# Nanobody variants against a Comamonadaceae helix-turn-helix transcriptional regulator

Target sequence: MKDVSEQQLAKAVGAAISKARVQCGLTQDQAAEALEIGPEAISRMERGVVVPSLARLVEFAELFKCPVETFFNKATGLTDDNANAIAQHLNKLSRADRQFVLELVEKTCEHLARK

Starting nanobody (the binder), numbered sequentially: QVKLQESGGGLVQPGESLTLSCAVSVRNFIGYDLGWYRQAPGKQREMVASINGPGSTIYLDSVKGRFTVSRDNTKNTVKLQMNSLKPEDTAIYYCNAARVRFFEKTDYWGQGTQVTVSS

Modelled complex:
């Protein structure tokens, strides 16, 4: 609670945790039971009063079936369903093929941005 | 110690129904994905149905509409309602409980219960 920027980060992360929990269909009480913590602890982290530890963030991600980076997307300026969809396609490819697709995306974006 | 105990298997005629039940002795049951798998002789084991903590389900295409998986988080049980059974449903059915913690998947299996649909 010492720095406004840290408070804003805690609130952004907490909101992402809350959104992921609701999307997977768990109540705060159910998430608390699964992680063996108090429901007030879940509530405080979701409201941004407490910043979760790294281990806690991993536990949330595993419980909610989402990537741990999801909790940071709003805070980092990373967006959106399109970026995730592209990542899913790339994850199916070999390293060499992934690199080819990245070059194609770059060239296409450069071309389209000129117009 | 974690134990999974299936019950409800048996011999039935085509078109009949069975309910399989599995009692799952784990702490924090809500945190586990539960599932039913089956293995026919000479075939690989395949997932039949799964249900996560909140109740979201996934089914094998060939059983959709005939089978229903459910969980009771107060009794720590998972059930498989099997309607309109066919001879191709004959297999040993296994209960599974799985969870990932810190990047490690842990799963537990029951001993299986035989379901036989006469031809």

All structures and binding outcomes here are computed predictions, not measurements.

## G31I

The CDR1 edit G31I lowers predicted affinity. Gly31 only grazes the target's Ala34 and Leu63, whereas isoleucine rests against Ala34. Binder Asn52 gains contact with target Lys65, but Ile30, Pro54 and Arg99 lose contacts with target Glu33, Gly25 and the Ala34 backbone, respectively. The added bulk may displace its neighbors.

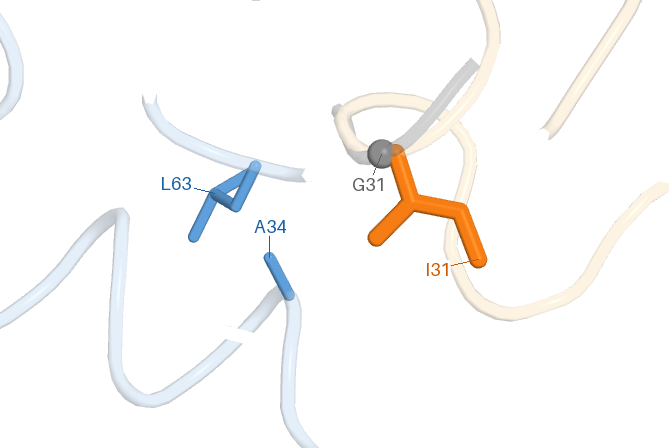
G31I near target Ala34 and Leu63, with the old binder superposed on the new pose (old side chain gray, new orange, target residues blue). Each close-up shows one of several predicted models, with close polar atoms joined by dashes; the text counts only contacts that most of the models share.

## I30V, P54D and F103W

With I30V, P54D and F103W, predicted affinity is much lower. Originally, Ile30 lies against target Leu26, Gln30, Glu33 and Ala34, Pro54 covers target Cys24 to Leu26, and Phe103 meets target Val58. The variant cannot be placed reliably, and no single edit can be blamed.

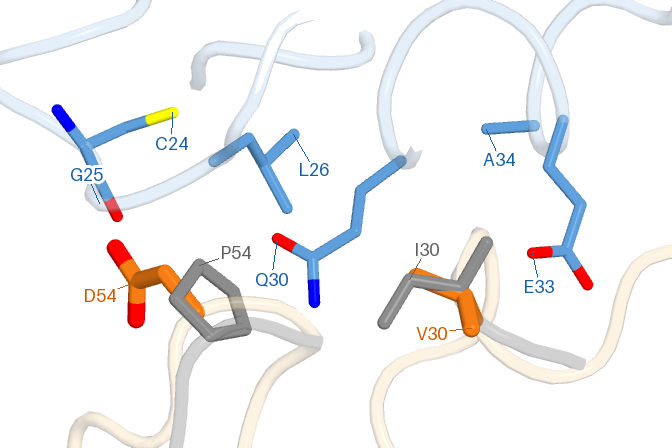
I30V and P54D superposed on the earlier pose, near target Cys24, Leu26 and Ala34.

## R27E, V100I and R101S

Combining R27E, V100I and R101S is computed to be strongly unfavorable. The binding geometry becomes uncertain. Removing both arginines sacrifices their salt bridges to target Glu36 and Glu59, and Glu27 adds negative charge where the target is already acidic, either of which could contribute.

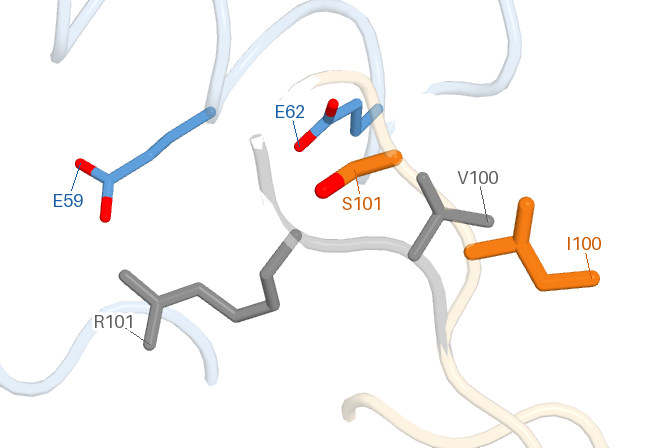
V100I and R101S superposed on the earlier pose, near target Glu59 and Glu62.

## R99Y, V100P and F102K

The CDR3 edits R99Y, V100P and F102K sharply reduce predicted affinity. No dependable pose emerges. They replace an arginine hydrogen-bonded to the target's Ala34 backbone, constrain the loop with proline, and put a charge where Phe102 lay against target Ala55 and Glu59.

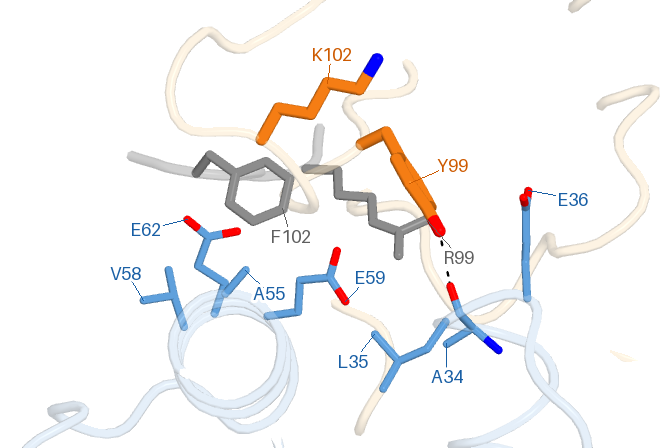
F102K and R99Y, with target Ala34, Ala55, Val58 and Glu59.

## F103H

For F103H, predicted affinity is lower. Phe103 touches target Val58 and hydrogen-bonds through its backbone to target Glu62. The new pose is uncertain, but the smaller, more polar histidine is plausibly a poorer partner for valine.

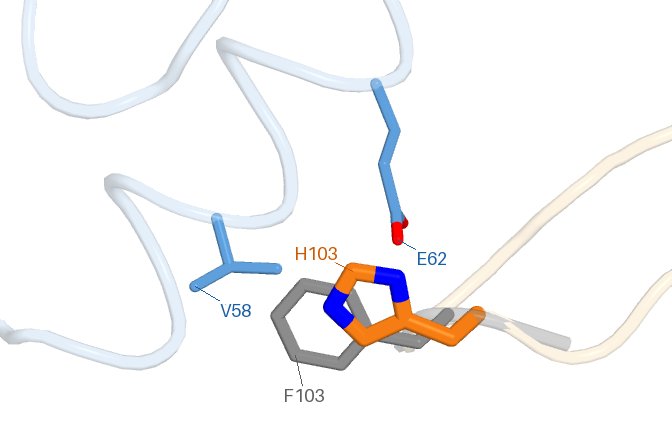
F103H, with target Val58 and Glu62.

## I30A

I30A is computed to be highly unfavorable. The model no longer settles on a pose. Alanine probably cannot fill the space that isoleucine occupies between target Leu26 and the helix bearing Ala34.

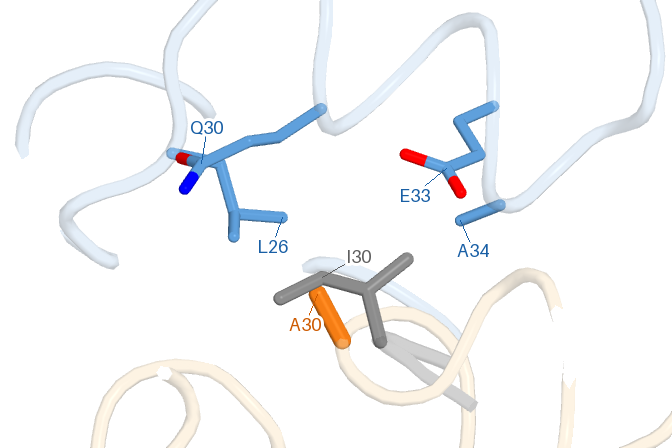
I30A, with target Leu26, Gln30, Glu33 and Ala34.

## V100H

The edit V100H gives lower predicted affinity. Val100 sits against target Glu62, while the histidine variant has no trustworthy placement. A compact aliphatic side chain may fit here better than a polar ring.

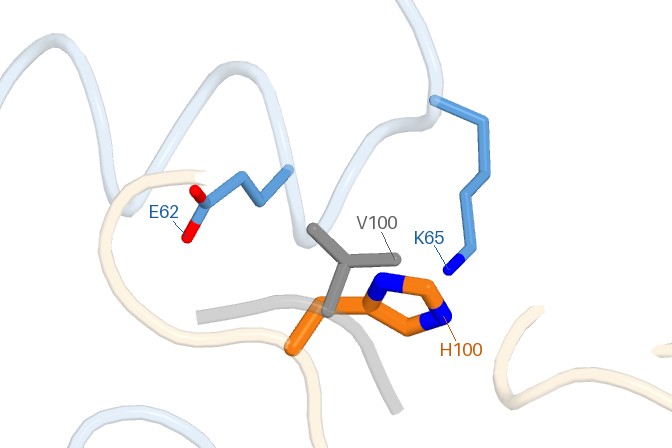
V100H, with target Glu62 and Lys65.

## P54W

With P54W in CDR2, predicted affinity falls steeply. Proline lies against target Cys24, Gly25 and Leu26, at the end of a helix. Tryptophan leaves the pose unresolved, perhaps through excess bulk or the loss of proline's rigidity.

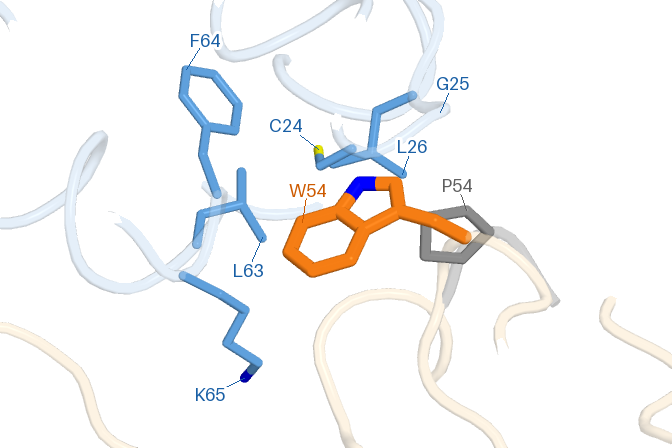
P54W superposed on the earlier pose, near target Cys24, Gly25 and Leu26.

## N28S

N28S makes predicted affinity much higher. Asn28 engages only target Glu36. Serine keeps a hydrogen bond to it, adds another to the target's Glu33 backbone and contacts Ala34, suggesting that a shorter side chain nestles closer to the helix end. This variant becomes the best design so far.

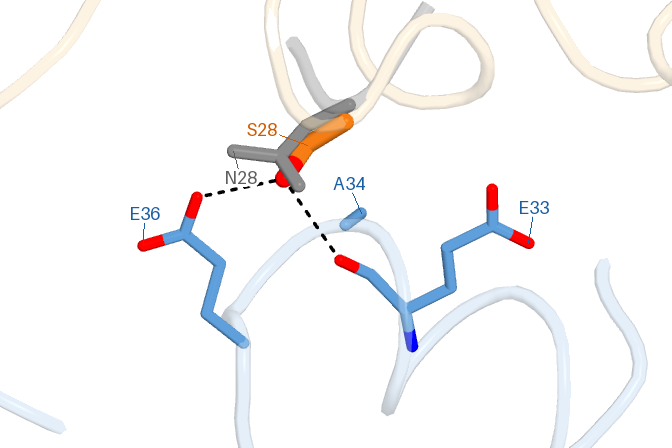
N28S, with target Glu33, Ala34 and Glu36.

## V100I

Added to the Ser28 design, V100I leaves predicted affinity essentially unchanged. Isoleucine meets target Glu62 as valine does, while binder Ile30 loses contact with target Leu26. The extra carbon brings no evident benefit and is not kept.

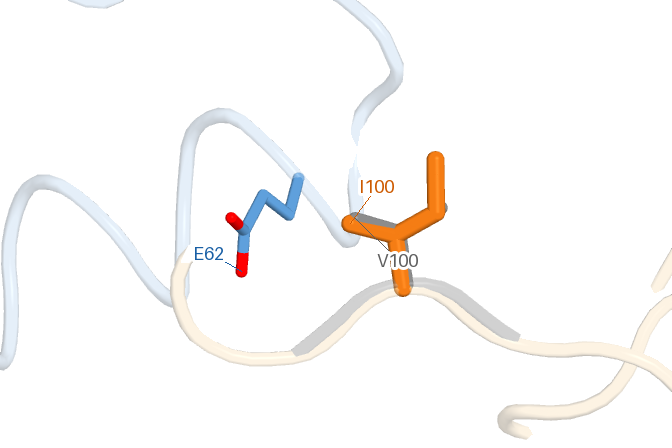
V100I, with target Glu62.

## P54Q

P54Q is computed to be strongly unfavorable. Glutamine retains proline's contact with target Cys24 but loses Gly25 and Leu26. Since tryptophan also fares poorly, proline's compact, rigid shape seems to matter.

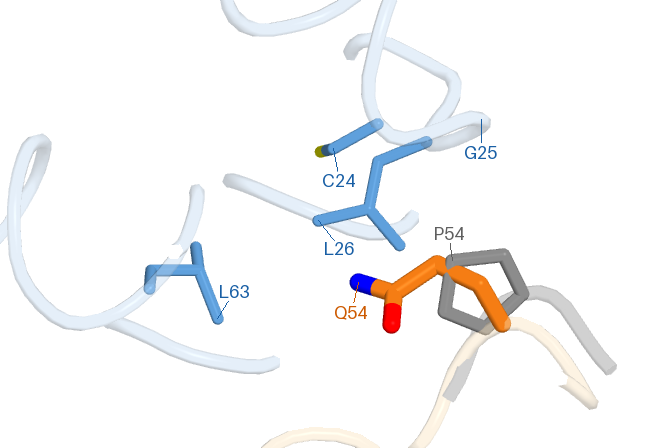
P54Q, with target Cys24, Gly25, Leu26 and Leu63.

## G53V, V100I and F102L

Together, G53V, V100I and F102L are computed to be roughly neutral. Val53 contacts target Leu26 and Leu63, where glycine only brushed Leu26, and Ile100 and Leu102 preserve their predecessors' contacts. Binder Arg101 gains target Leu35, while Pro54 trades target Gly25 and Leu26 for Lys65. Gains and losses may cancel, and the edits are set aside.

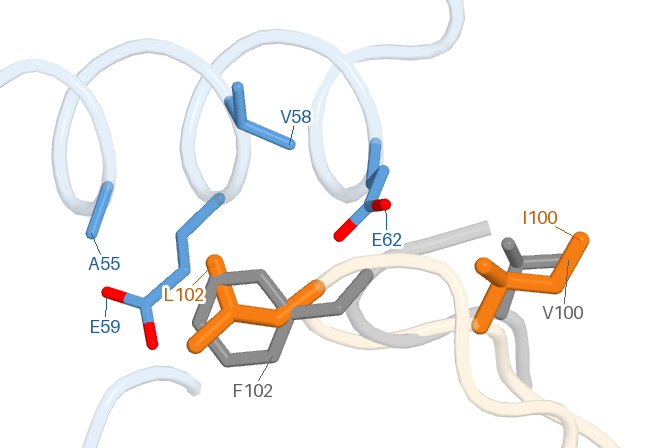
F102L and V100I, with target Ala55, Val58, Glu59 and Glu62.

## S28A and F102L

Pairing S28A with F102L raises predicted affinity. Ala28 gives up serine's hydrogen bonds but lies against target Ala34 and Glu36, so smallness may matter more than polarity here. Like phenylalanine, Leu102 contacts target Ala55, Val58 and Glu59 and keeps the backbone hydrogen bond to Glu62. Binder Arg101 adds a salt bridge to target Glu36 and a hydrogen bond to the Leu35 backbone. Neither edit can be credited alone, and both are carried forward.

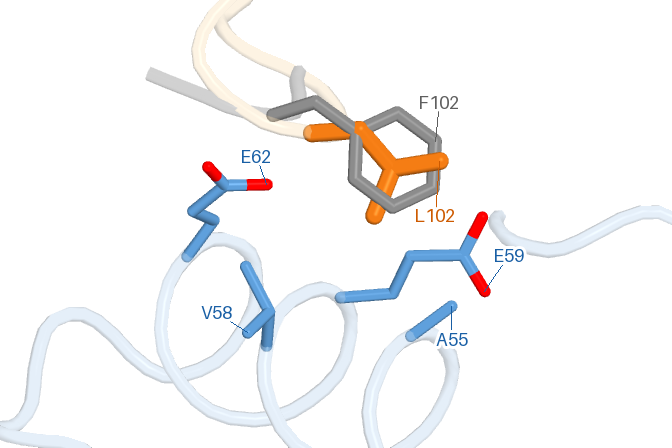
F102L, with target Ala55, Val58, Glu59 and Glu62.

## D33R and L102E

Under D33R and L102E, predicted affinity is far lower than for the best design so far. The pose is unreliable, but both edits risk repulsion. Arginine replaces the aspartate paired with target Lys65, and glutamate replaces a leucine beside target Glu59 and Glu62.

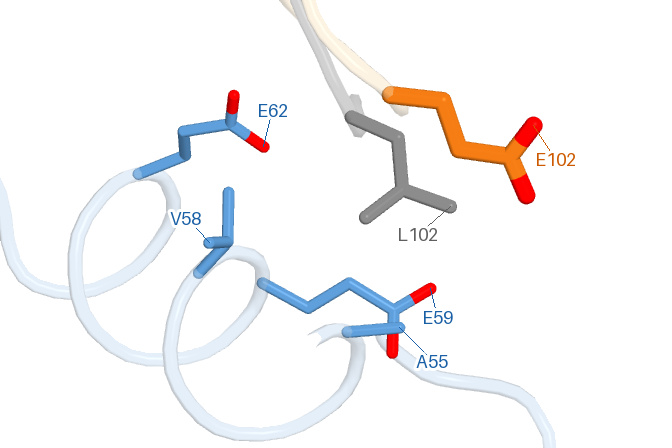
L102E superposed on the earlier pose, near target Ala55, Val58, Glu59 and Glu62.

## G31A and G53H

The pair G31A and G53H is computed to be unfavorable. Ala31 meets target Ala34, and His53 contacts target Cys24 and Leu26 and hydrogen-bonds to the Leu63 backbone. However, binder Ala28, Ile30 and Pro54 lose target Glu36, Glu33 and Gly25, respectively. The last two losses echo G31I, suggesting that filling these spaces disturbs established contacts.

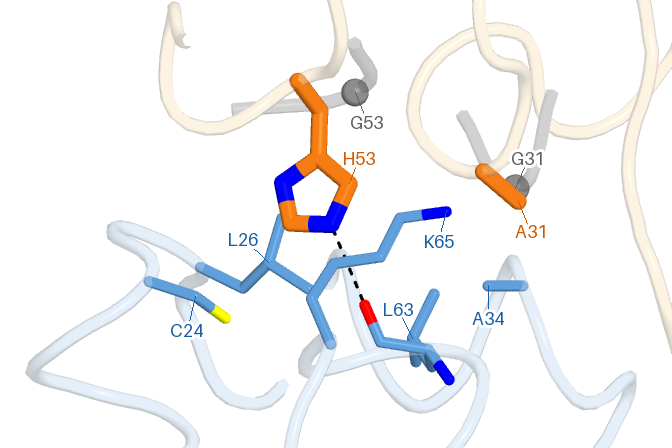
G53H and G31A, with target Cys24, Leu26, Ala34 and Leu63.

## R27F and F103I

R27F with F103I yields much lower predicted affinity. Phe27 cannot replace arginine's salt bridge to target Glu36 and makes no lasting contact. Ile103 keeps the backbone hydrogen bond to target Glu62 but no longer reaches Val58. Either loss could be responsible.

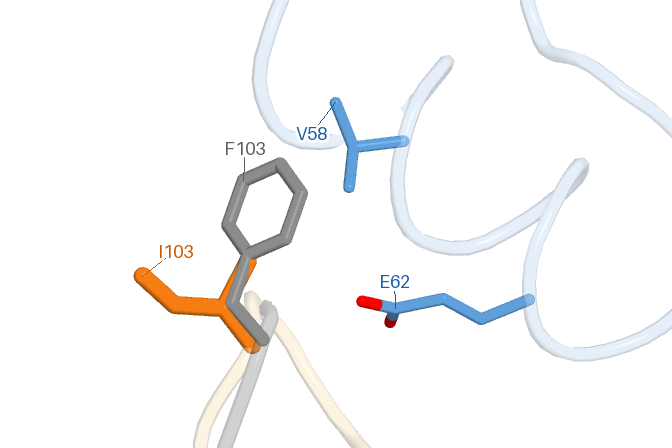
F103I, with target Val58 and Glu62.

## Y32W, G55N and A98N

With Y32W, G55N and A98N, predicted affinity is higher. Binder positions 32 and 98 make no persistent target contact before or after, and Asn55 only skims target Cys24. The contacts do not explain the gain, although an effect on loop shape is possible. All three edits are kept.

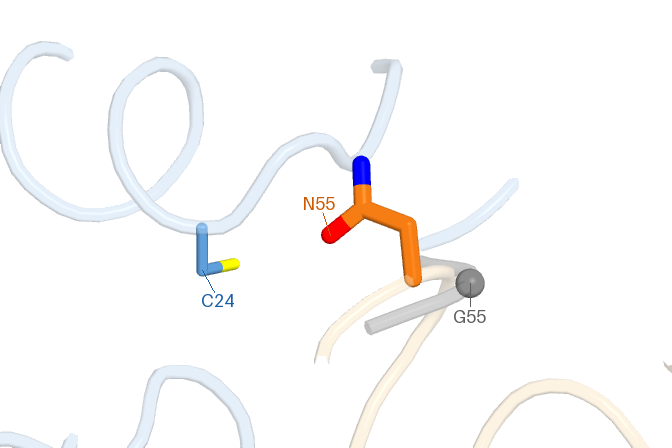
G55N, with target Cys24.

## The final design

The last variant is the best overall, with a confidently modelled interface and much higher predicted affinity than the starting nanobody. Its net edits are N28A, Y32W, G55N, A98N and F102L.

Final sequence: QVKLQESGGGLVQPGESLTLSCAVSVRAFIGWDLGWYRQAPGKQREMVASINGPNSTIYLDSVKGRFTVSRDNTKNTVKLQMNSLKPEDTAIYYCNANRVRLFEKTDYWGQGTQVTVSS

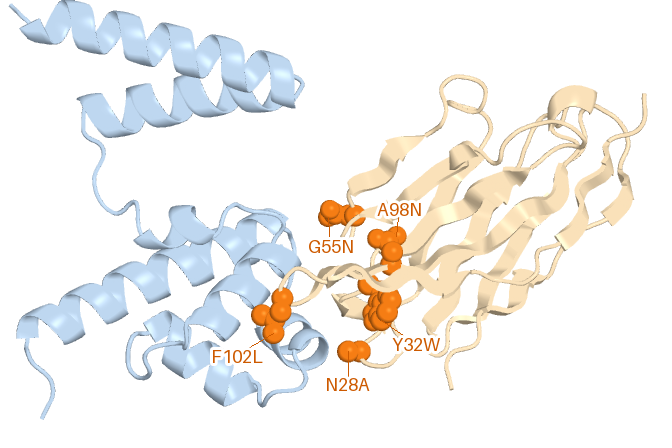
The final complex, with the target pale blue, the binder pale orange and side chains that differ from the start as orange spheres.

## What the target wants from a binder

The predictions favor closely fitted nonpolar contacts: binder Ile30 between target Leu26 and Ala34, Pro54 against target Cys24 to Leu26, and Val100, Leu102 and Phe103 along the target helix from Ala55 to Glu62. Position 100 also accepts isoleucine and position 102 phenylalanine. Position 28 does best with a small residue, serine or alanine, beside target Ala34 and Glu36.

The favored designs also keep complementary charges, pairing binder Arg27, Arg101 and Asp33 with target Glu36, Glu59 and Lys65, although Arg101 ends up near the like-charged target Arg56. Binder Arg99 hydrogen-bonds to the target's Ala34 backbone, and the backbone at 102 and 103 bonds to target Glu62. Support for the charged positions comes only from combined edits.

The predictions argue against shrinking binder Ile30, replacing Pro54, enlarging Gly31 or placing histidine at 100 or 103. More tentatively, they disfavor charge at 102 and disruption of the salt bridges. A new contact offers little when its neighbors lose theirs.